The target was the small ribosomal subunit protein bS6, a component of the bacterial ribosome. The site lay across a face of its β-sheet and the adjoining loops, where hydrophobic side chains sat among charged ones.

Target sequence: MNKYELAVVISGKLEEDDKNAVLGKVKDLVERFDGKITSVDEQGKKRFAYEVAKMKEGYYNFIHFEAEANVPAEIESRIRIMDNVVRYLIVVDDVEAPAPKAEKPAENAETEAAE

The starting design, a helical minibinder of 69 residues: GLSMAERIRLLARIAERRGYSAPDAEWAAERILERYRRYPRISEERLVAYAAFLLEIPDEEEIRSILRQ

In silico complex, binder last:
């Protein structure tokens, strides 16, 4: 089992309800291949750094999940053709910075920042 | 030399000059830096891909060059 982050940009032309439906399809896709979603970080509508296909903004979402190593490729092959997904990236969540001891994460901000 | 934080913010300024609002570029820079700090063993290749994705800079070699400053 490896840890991954799926970053997905959903068309900024969609209203919230339609955007939520697309996000739901993406989450269902991850789970269809036995990915275990650990968090979903919805960052809202953001402007692109430069104009892409005359679209200047999109909804940025970051889905953290755990899965077998073959799962990212399965997700990518399907998400590539999914309507209203503008861009996506799956990144491996590498080993986190070690905590100094077994404490709540909030008390260890400096270790989370890792040098 | 420049710190990694300074290099990532330089990337954000480049993206900003390409016609994007400062808040979106600043948000992207902070997210890239957060990933770097959380995962200190992240490979350069992965950090470059993440930065290219968030800042929408198509030339990964340009990003790599700046991060090596």
């Amino acid at each position: 089992m490896n840890k991954y982050e799926l970053a997905v940009v959903i068309s900024g032309k969609l209203e919230e309800d339609d955007k939520n439906a697309v996000l739901g399809k993406v989450k269902d896709l991850v789970e269809r291949f036995d990915g275990k979603i650990t968090s979903v970080d919805e960052q809202g509508k953001k402007r692109f750094a430069y104009e892409v296909a005359k679209m200047k903004e999109g909804y940025y979402n970051f889905i953290h999940f755990e899965a077998e190593a073959n799962v990212p490729a399965e997700i990518e092959s399907r998400i590539r053709i999914m309507d209203n997904v503008v861009r996506y990236l799956i990144v491996v969540d590498d080993v986190e910075a070690p905590a100094p001891k077994a404490e709540k994460p909030a008390e260890n901000a400096e270790t989370e920042a890792a040098e | 030399g420049l710190s990694m934080a300074e290099r990532i913010r330089l990337l954000a300024r480049i993206a900003e000059r390409r016609g994007y609002s400062a808040p979106d570029a600043e948000w992207a820079a902070e997210r890239i830096l957060e990933r770097y700090r959380r995962y200190p063993r992240i490979s350069e290749e992965r950090l470059v891909a993440y930065a290219a994705f968030l800042l929408e800079i198509p030339d990964e070699e340009e990003i790599r060059s700046i991060l090596r400053q």

All structures and changes in binding described here were computed, and none was measured. Each variant was made from the best design so far, called the reference, and compared with it.

Against the target, Arg46Lys made for a binder of about the same predicted strength. Arg46, in the binder's third helix, had only grazed target Val92, whereas lysine formed a salt bridge with target Asp94. The new ion pair brought no evident benefit, perhaps because it competed with water, and the starting design remained the reference.

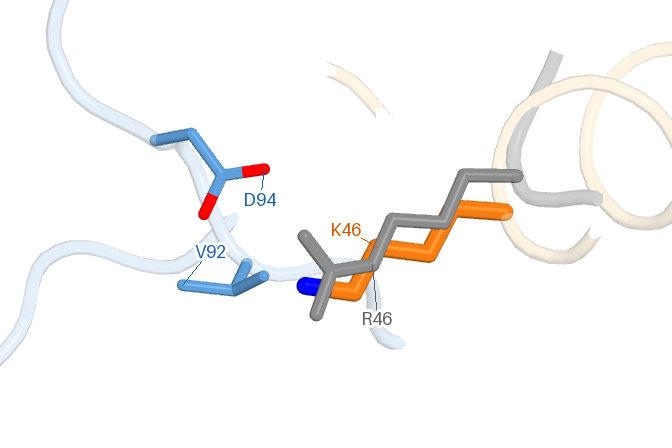
Arg46Lys beside target Val92 and Asp94, with the old side chain in gray, the new one in orange and the target's residues in blue. In every panel, a dashed line is a polar contact in that particular model; the discussion ignores those that don't recur across predictions.

The Ile57Trp variant was predicted to leave the binder about as able to bind the target as before. Neither side chain at this loop position made a steady contact. The binder shifted, however, bringing its Pro23 against target Lys46 and Tyr60 while its Asp24 lost hold of target Lys46 and Arg47. These and smaller exchanges may have cancelled out, and the mutation was not kept.

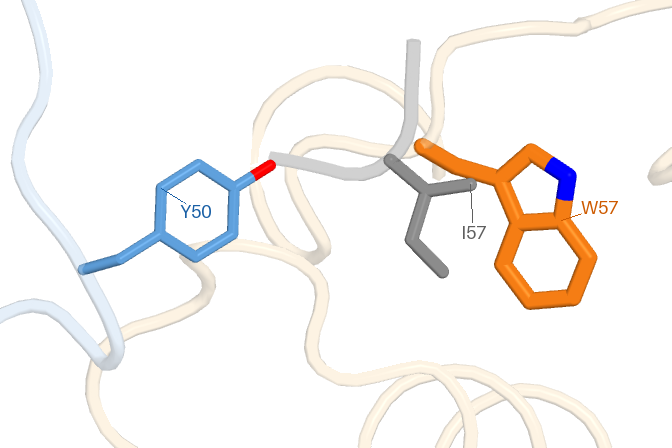
Ile57Trp, shown with target Tyr50.

With Arg37Leu and Leu55Phe present, the binder's modelled hold on the target loosened. Position 37, in the second helix, had no steady contact before or after, and position 55, in the third, lost its faint touch on target Ala49. The binder moved, breaking the salt bridge from its Arg35 to target Asp93 and the hydrogen bond from its Tyr50 to target Glu5. The harm was probably indirect and could not be assigned to either mutation. Both were dropped.

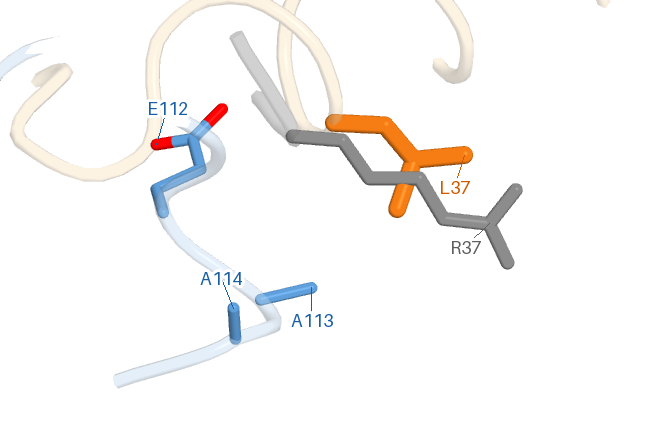
Arg37Leu, shown with target Glu112, Ala113 and Ala114.

Together, Trp27Gln, Arg37Ser and Arg41Tyr greatly reduced predicted affinity, leaving no reliable bound structure. Trp27, in the second helix, had hydrogen-bonded to target Gln43 and lain against that residue, Lys46, Tyr60 and Phe62. Glutamine can form hydrogen bonds but lacks the indole's broad surface. Since neither arginine had a steady contact, the tryptophan was the likeliest loss, though this variant did not isolate it. The reference stood.

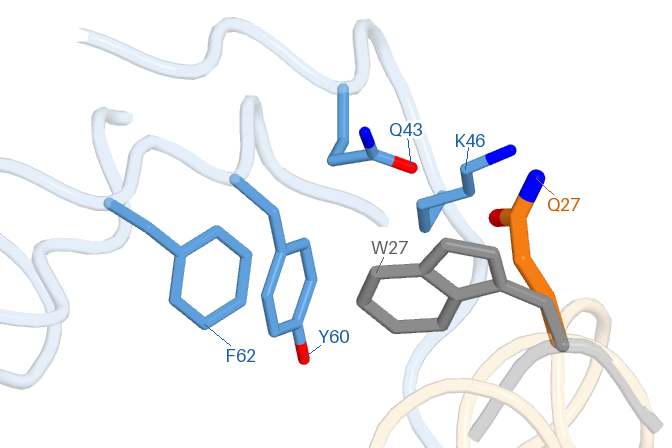
Trp27Gln laid onto the reference pose, among target Gln43, Lys46, Tyr60 and Phe62.

The Tyr39Glu and Leu54Asn pair seemed to hurt predicted binding badly, and the binder could no longer be placed with confidence. Its loop residue Tyr39 had rested on target Asp93 and Asp94, where a glutamate would face like charges. Its Leu54, in the third helix, had covered target Phe62, a poor partner for a polar amide. Either mismatch could have been responsible, and neither mutation was retained.

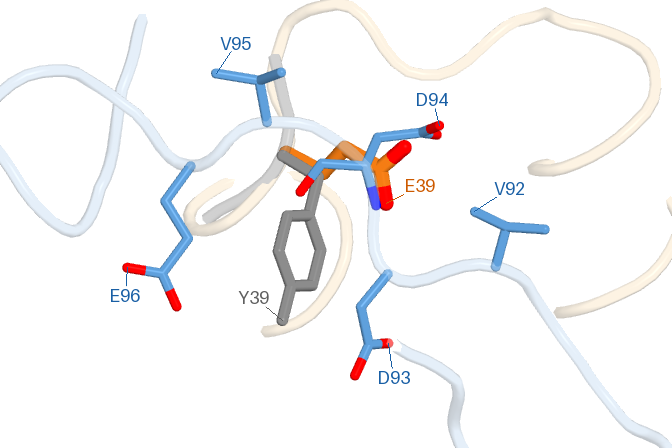
Tyr39Glu laid onto the reference pose, beside the target stretch from Val92 to Glu96.

When Ser21Ala, Phe53Met and Pro58Val were made, computed recognition of the target deteriorated sharply, again without a dependable bound structure. Phe53, in the third helix, had nestled among target Ala7, Val9, Arg87, Tyr88 and Leu89, with its backbone hydrogen-bonded to Arg87. Flexible methionine might fill that patch less well than a flat ring. But the binder's Pro58 had also leaned on target Tyr50, and its Ser21 had brushed Arg47, so the cause remained open. The set was discarded.

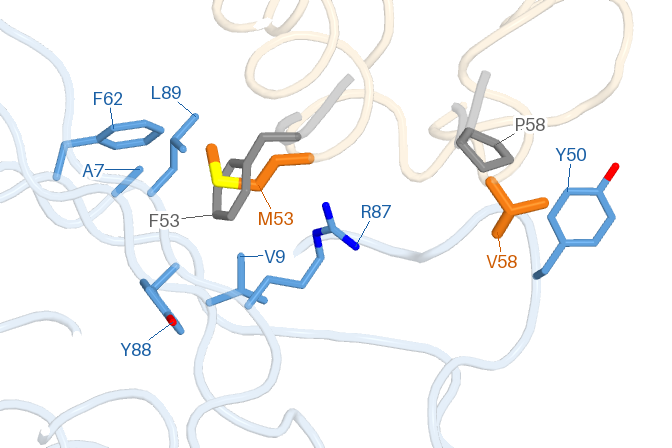
Phe53Met and Pro58Val, shown with target Ala7, Val9, Tyr50, Phe62 and Arg87 to Leu89.

Arg37Phe on its own made for a worse predicted binder. Neither residue touched the target steadily, yet the pose shifted: binder Asp24 lost its contacts with target Lys46 and Arg47, and binder Tyr20 no longer packed against target Ala49. Local contacts did not explain this. The arginine may have supported the binder's own structure or its charge balance, and it was kept.

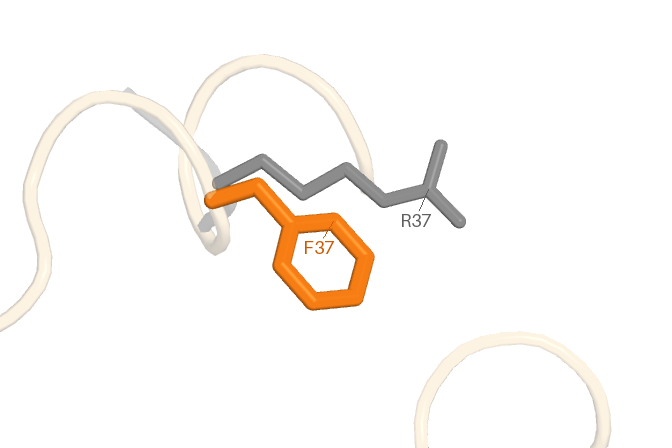
Arg37Phe with the reference laid onto the new pose, where no target residue was near enough to draw.

The Arg31Asp variant was predicted to be far less able to bind the target, and yielded no trustworthy complex. Arg31, in the second helix, had paired with target Asp41 and lain across target Phe62. Aspartate reversed the charge and was too short to supply the same packing, so it probably replaced attraction with repulsion. As a lone mutation, it gave direct evidence that this position mattered. Arg31 stayed.

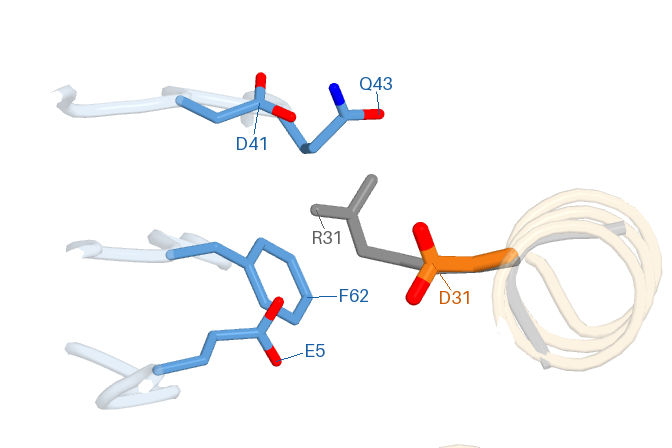
Arg31Asp laid onto the reference pose, near target Glu5, Asp41, Gln43 and Phe62.

With Trp27Glu and Arg38Gln in place, the expected hold on the target loosened drastically, and no convincing binding mode emerged. Binder Arg38 had made no steady contact, whereas glutamate at 27 would put a charge where the indole had covered target Tyr60 and Phe62. This resembled the glutamine result and strengthened the case for tryptophan, although accompanying mutations clouded both tests. The pair was rejected.

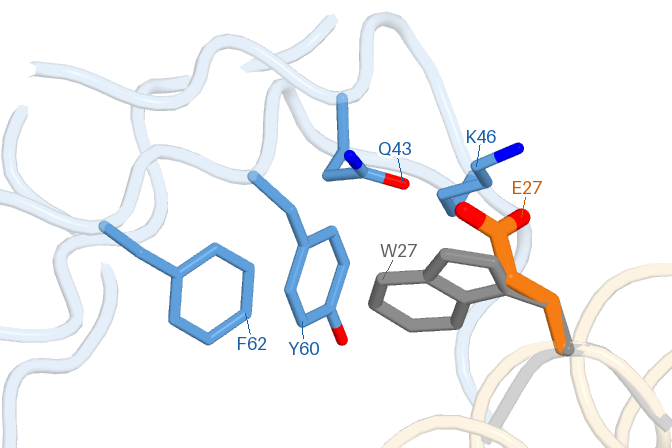
Trp27Glu laid onto the reference pose, among target Gln43, Lys46, Tyr60 and Phe62.

The combination of Tyr20Phe, Arg37Tyr and Tyr39Leu reduced modelled affinity. Tyr20, in the loop after the first helix, had packed against target Phe48, Ala49 and Tyr50 and hydrogen-bonded to the Ala49 backbone. Phenylalanine, lacking the hydroxyl, only skimmed Phe48. Binder Leu39 kept target Asp93 but lost Asp94, and position 37 still had no steady partner. The blame could not be apportioned, and the reference was unchanged.

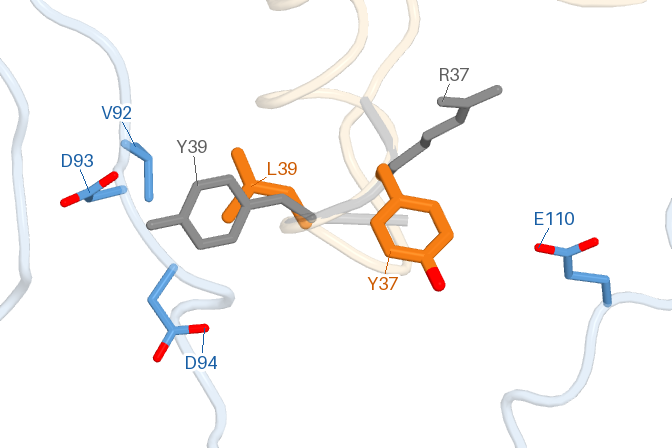
Tyr39Leu and Arg37Tyr with the reference laid onto the new pose, shown with target Val92, Asp93, Asp94 and Glu110.

The Tyr39Gly change seemed to hurt binding in the model. Without a side chain, this binder position lost its packing against target Asp93 and Asp94, while the rest of the interface held. Glycine may also have made the loop more mobile. The result suggested that the ring contributed in its own right, consistent with the glutamate and leucine variants, and Tyr39 was retained.

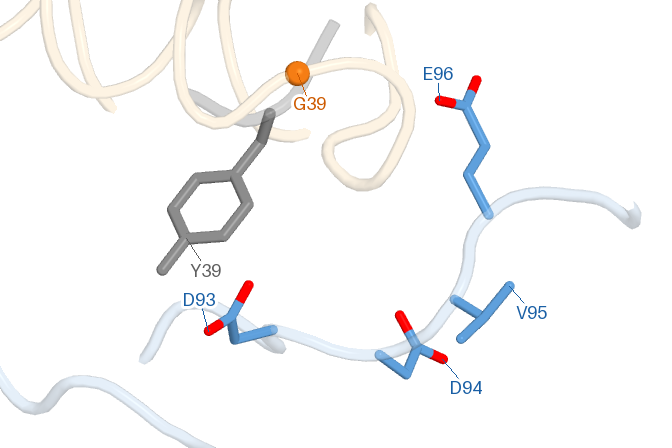
Tyr39Gly beside target Asp93, Asp94, Val95 and Glu96.

Once Arg18Asn and Tyr20Leu were made, predicted recognition of the target improved greatly. Position 18, in the first helix, barely reached target Ala49 either way, and Leu20 kept only the packing on Ala49 out of the tyrosine's contacts. Binder Asp24 gained a salt bridge to target Lys46 but lost its bond to the Arg47 backbone, and binder Glu56 lost its polar links to target Tyr60 and Arg87. These contacts did not account for so large a gain. A smaller side chain may have let the loop settle better, but neither mutation was tested alone. This variant became the reference.

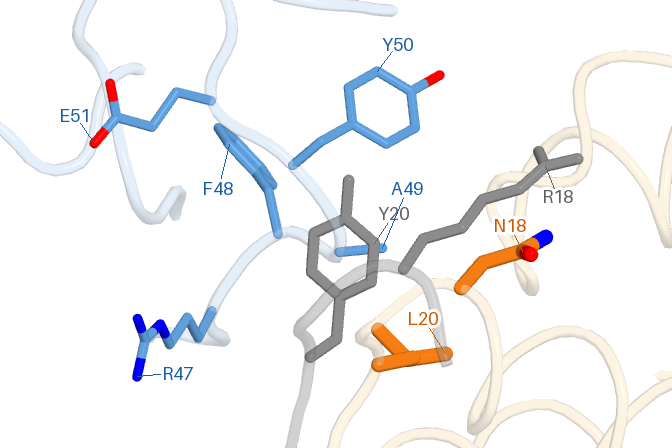
Tyr20Leu and Arg18Asn beside the target stretch from Arg47 to Glu51.

Against the target, Tyr50Ser made for a far worse predicted binder. The binder's Tyr50, in the third helix, had hydrogen-bonded to target Glu5 and packed against Val91. Serine kept a hydroxyl but reached neither, merely grazing target Leu89. Packing also lapsed between binder Asp24 and target Lys46, and between binder Trp27 and target Tyr60, suggesting that the ring helped seat the wider interface. The tyrosine stayed.

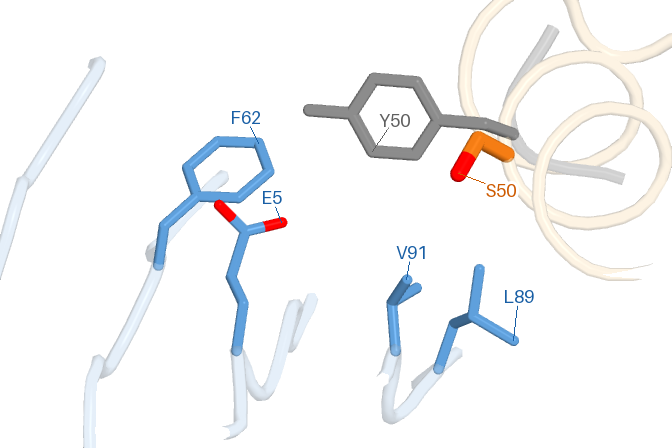
Tyr50Ser among target Glu5, Phe62, Leu89 and Val91.

The Asp24Glu variant was expected to leave the binder better able to bind the target. In the second helix, Asp24 had packed against target Lys46 and formed a salt bridge with it. Glutamate kept the packing but exchanged the bridge for a hydrogen bond to the backbone of target Arg47, while binder Arg35 slipped off target Val91. The extra methylene may have given a more comfortable reach in this setting. The mutation was carried into the new reference.

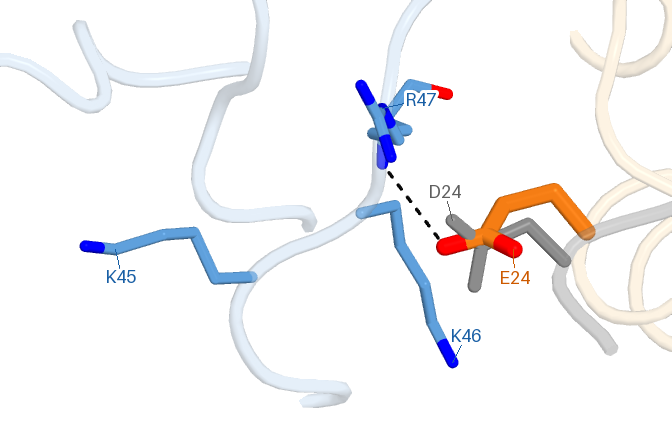
Asp24Glu beside target Lys45, Lys46 and Arg47.

With Ser21Pro, Ile42Gln and Arg46Asp added, the binder's predicted hold tightened. In the binder's loops, Pro21 packed against target Arg47, where serine had no steady contact, and position 42 moved its glancing touch from target Asp94 to Val92. Binder Arg46 had by now been packing on Val92 and pairing with Asp94; aspartate instead lay against Val91 and hydrogen-bonded to the Val92 backbone. New salt bridges joined binder Glu24 to target Arg47 and binder Arg31 to target Glu5, though binder Tyr39 lost Asp94 and Glu96. Proline may have steadied its loop, but the credit belonged to the set, which became the reference.

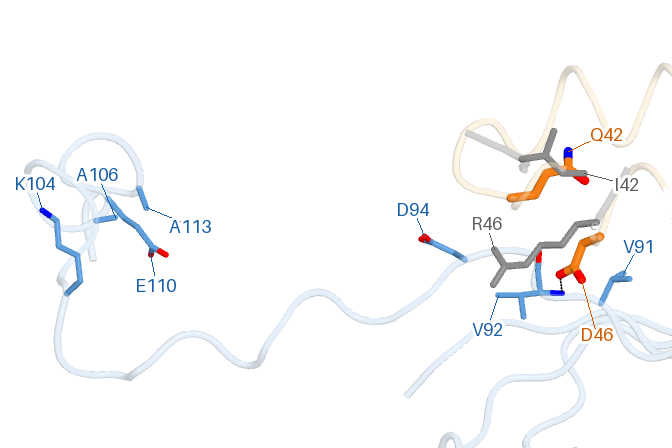
Arg46Asp and Ile42Gln, shown with target residues including Val91, Val92 and Asp94.

The Leu20Met and Glu24Asp substitutions were together roughly neutral for predicted affinity. Methionine packed against target Ala49 as leucine had. Aspartate lost target Lys46 but kept the packing, salt bridge and backbone bond with Arg47. Binder Asn18 gained a hydrogen bond to target Tyr50, while binder Arg41 lost its packing on Asp94. Glutamate's earlier advantage may thus have depended on its surroundings, or been offset here. Neither mutation was adopted.

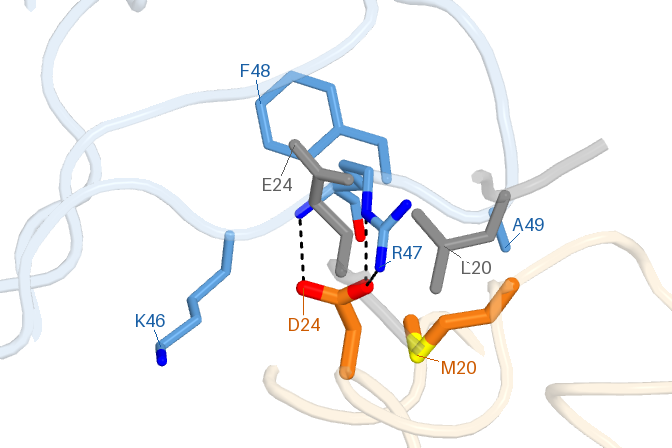
Glu24Asp and Leu20Met beside target Lys46, Arg47, Phe48 and Ala49.

The best design carried Arg18Asn, Tyr20Leu, Ser21Pro, Asp24Glu, Ile42Gln and Arg46Asp. It was predicted to bind far better than the start, through a confidently modelled interface.

Final sequence: GLSMAERIRLLARIAERNGLPAPEAEWAAERILERYRRYPRQSEEDLVAYAAFLLEIPDEEEIRSILRQ

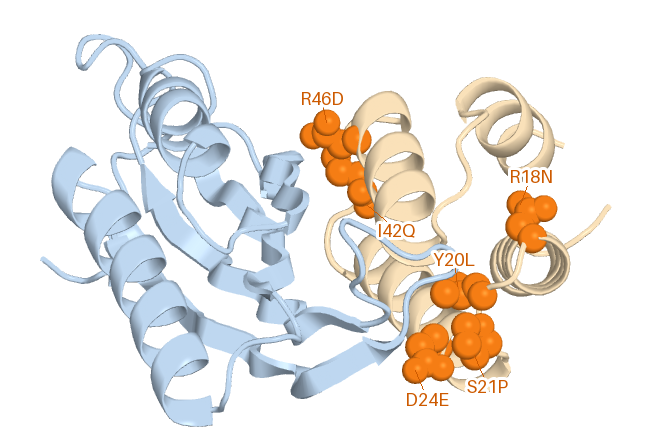
The final complex, with the target in pale blue, the binder in pale orange and the side chains that differ from the start as orange spheres.

For this target, the predictions favored a core of aromatic side chains flanked by matched charges. Single mutations supported the binder's Tyr50 reaching target Glu5 and Val91, its long, positive Arg31 spanning target Asp41 and Phe62, and its Tyr39 beside target Asp93. Trp27 over target Tyr60 and Phe62, Phe53 in the patch around target Ala7, Val9 and Leu89, and Leu54 on target Phe62 also looked important, though they were changed only in combinations. Binder Arg35 and Arg41, never tested alone, met further acidic residues of the target.

At the edges, where the gains arose, the predictions favored an aliphatic residue at binder position 20 against target Ala49 and an acid at 24 facing target Lys46 and Arg47. Proline at 21 and aspartate at 46 were favored as part of a group. The changes to avoid were shrinking the core aromatics, placing an acid at 31, and putting a hydrophobic residue at 37, even though that position made no steady contact with the target.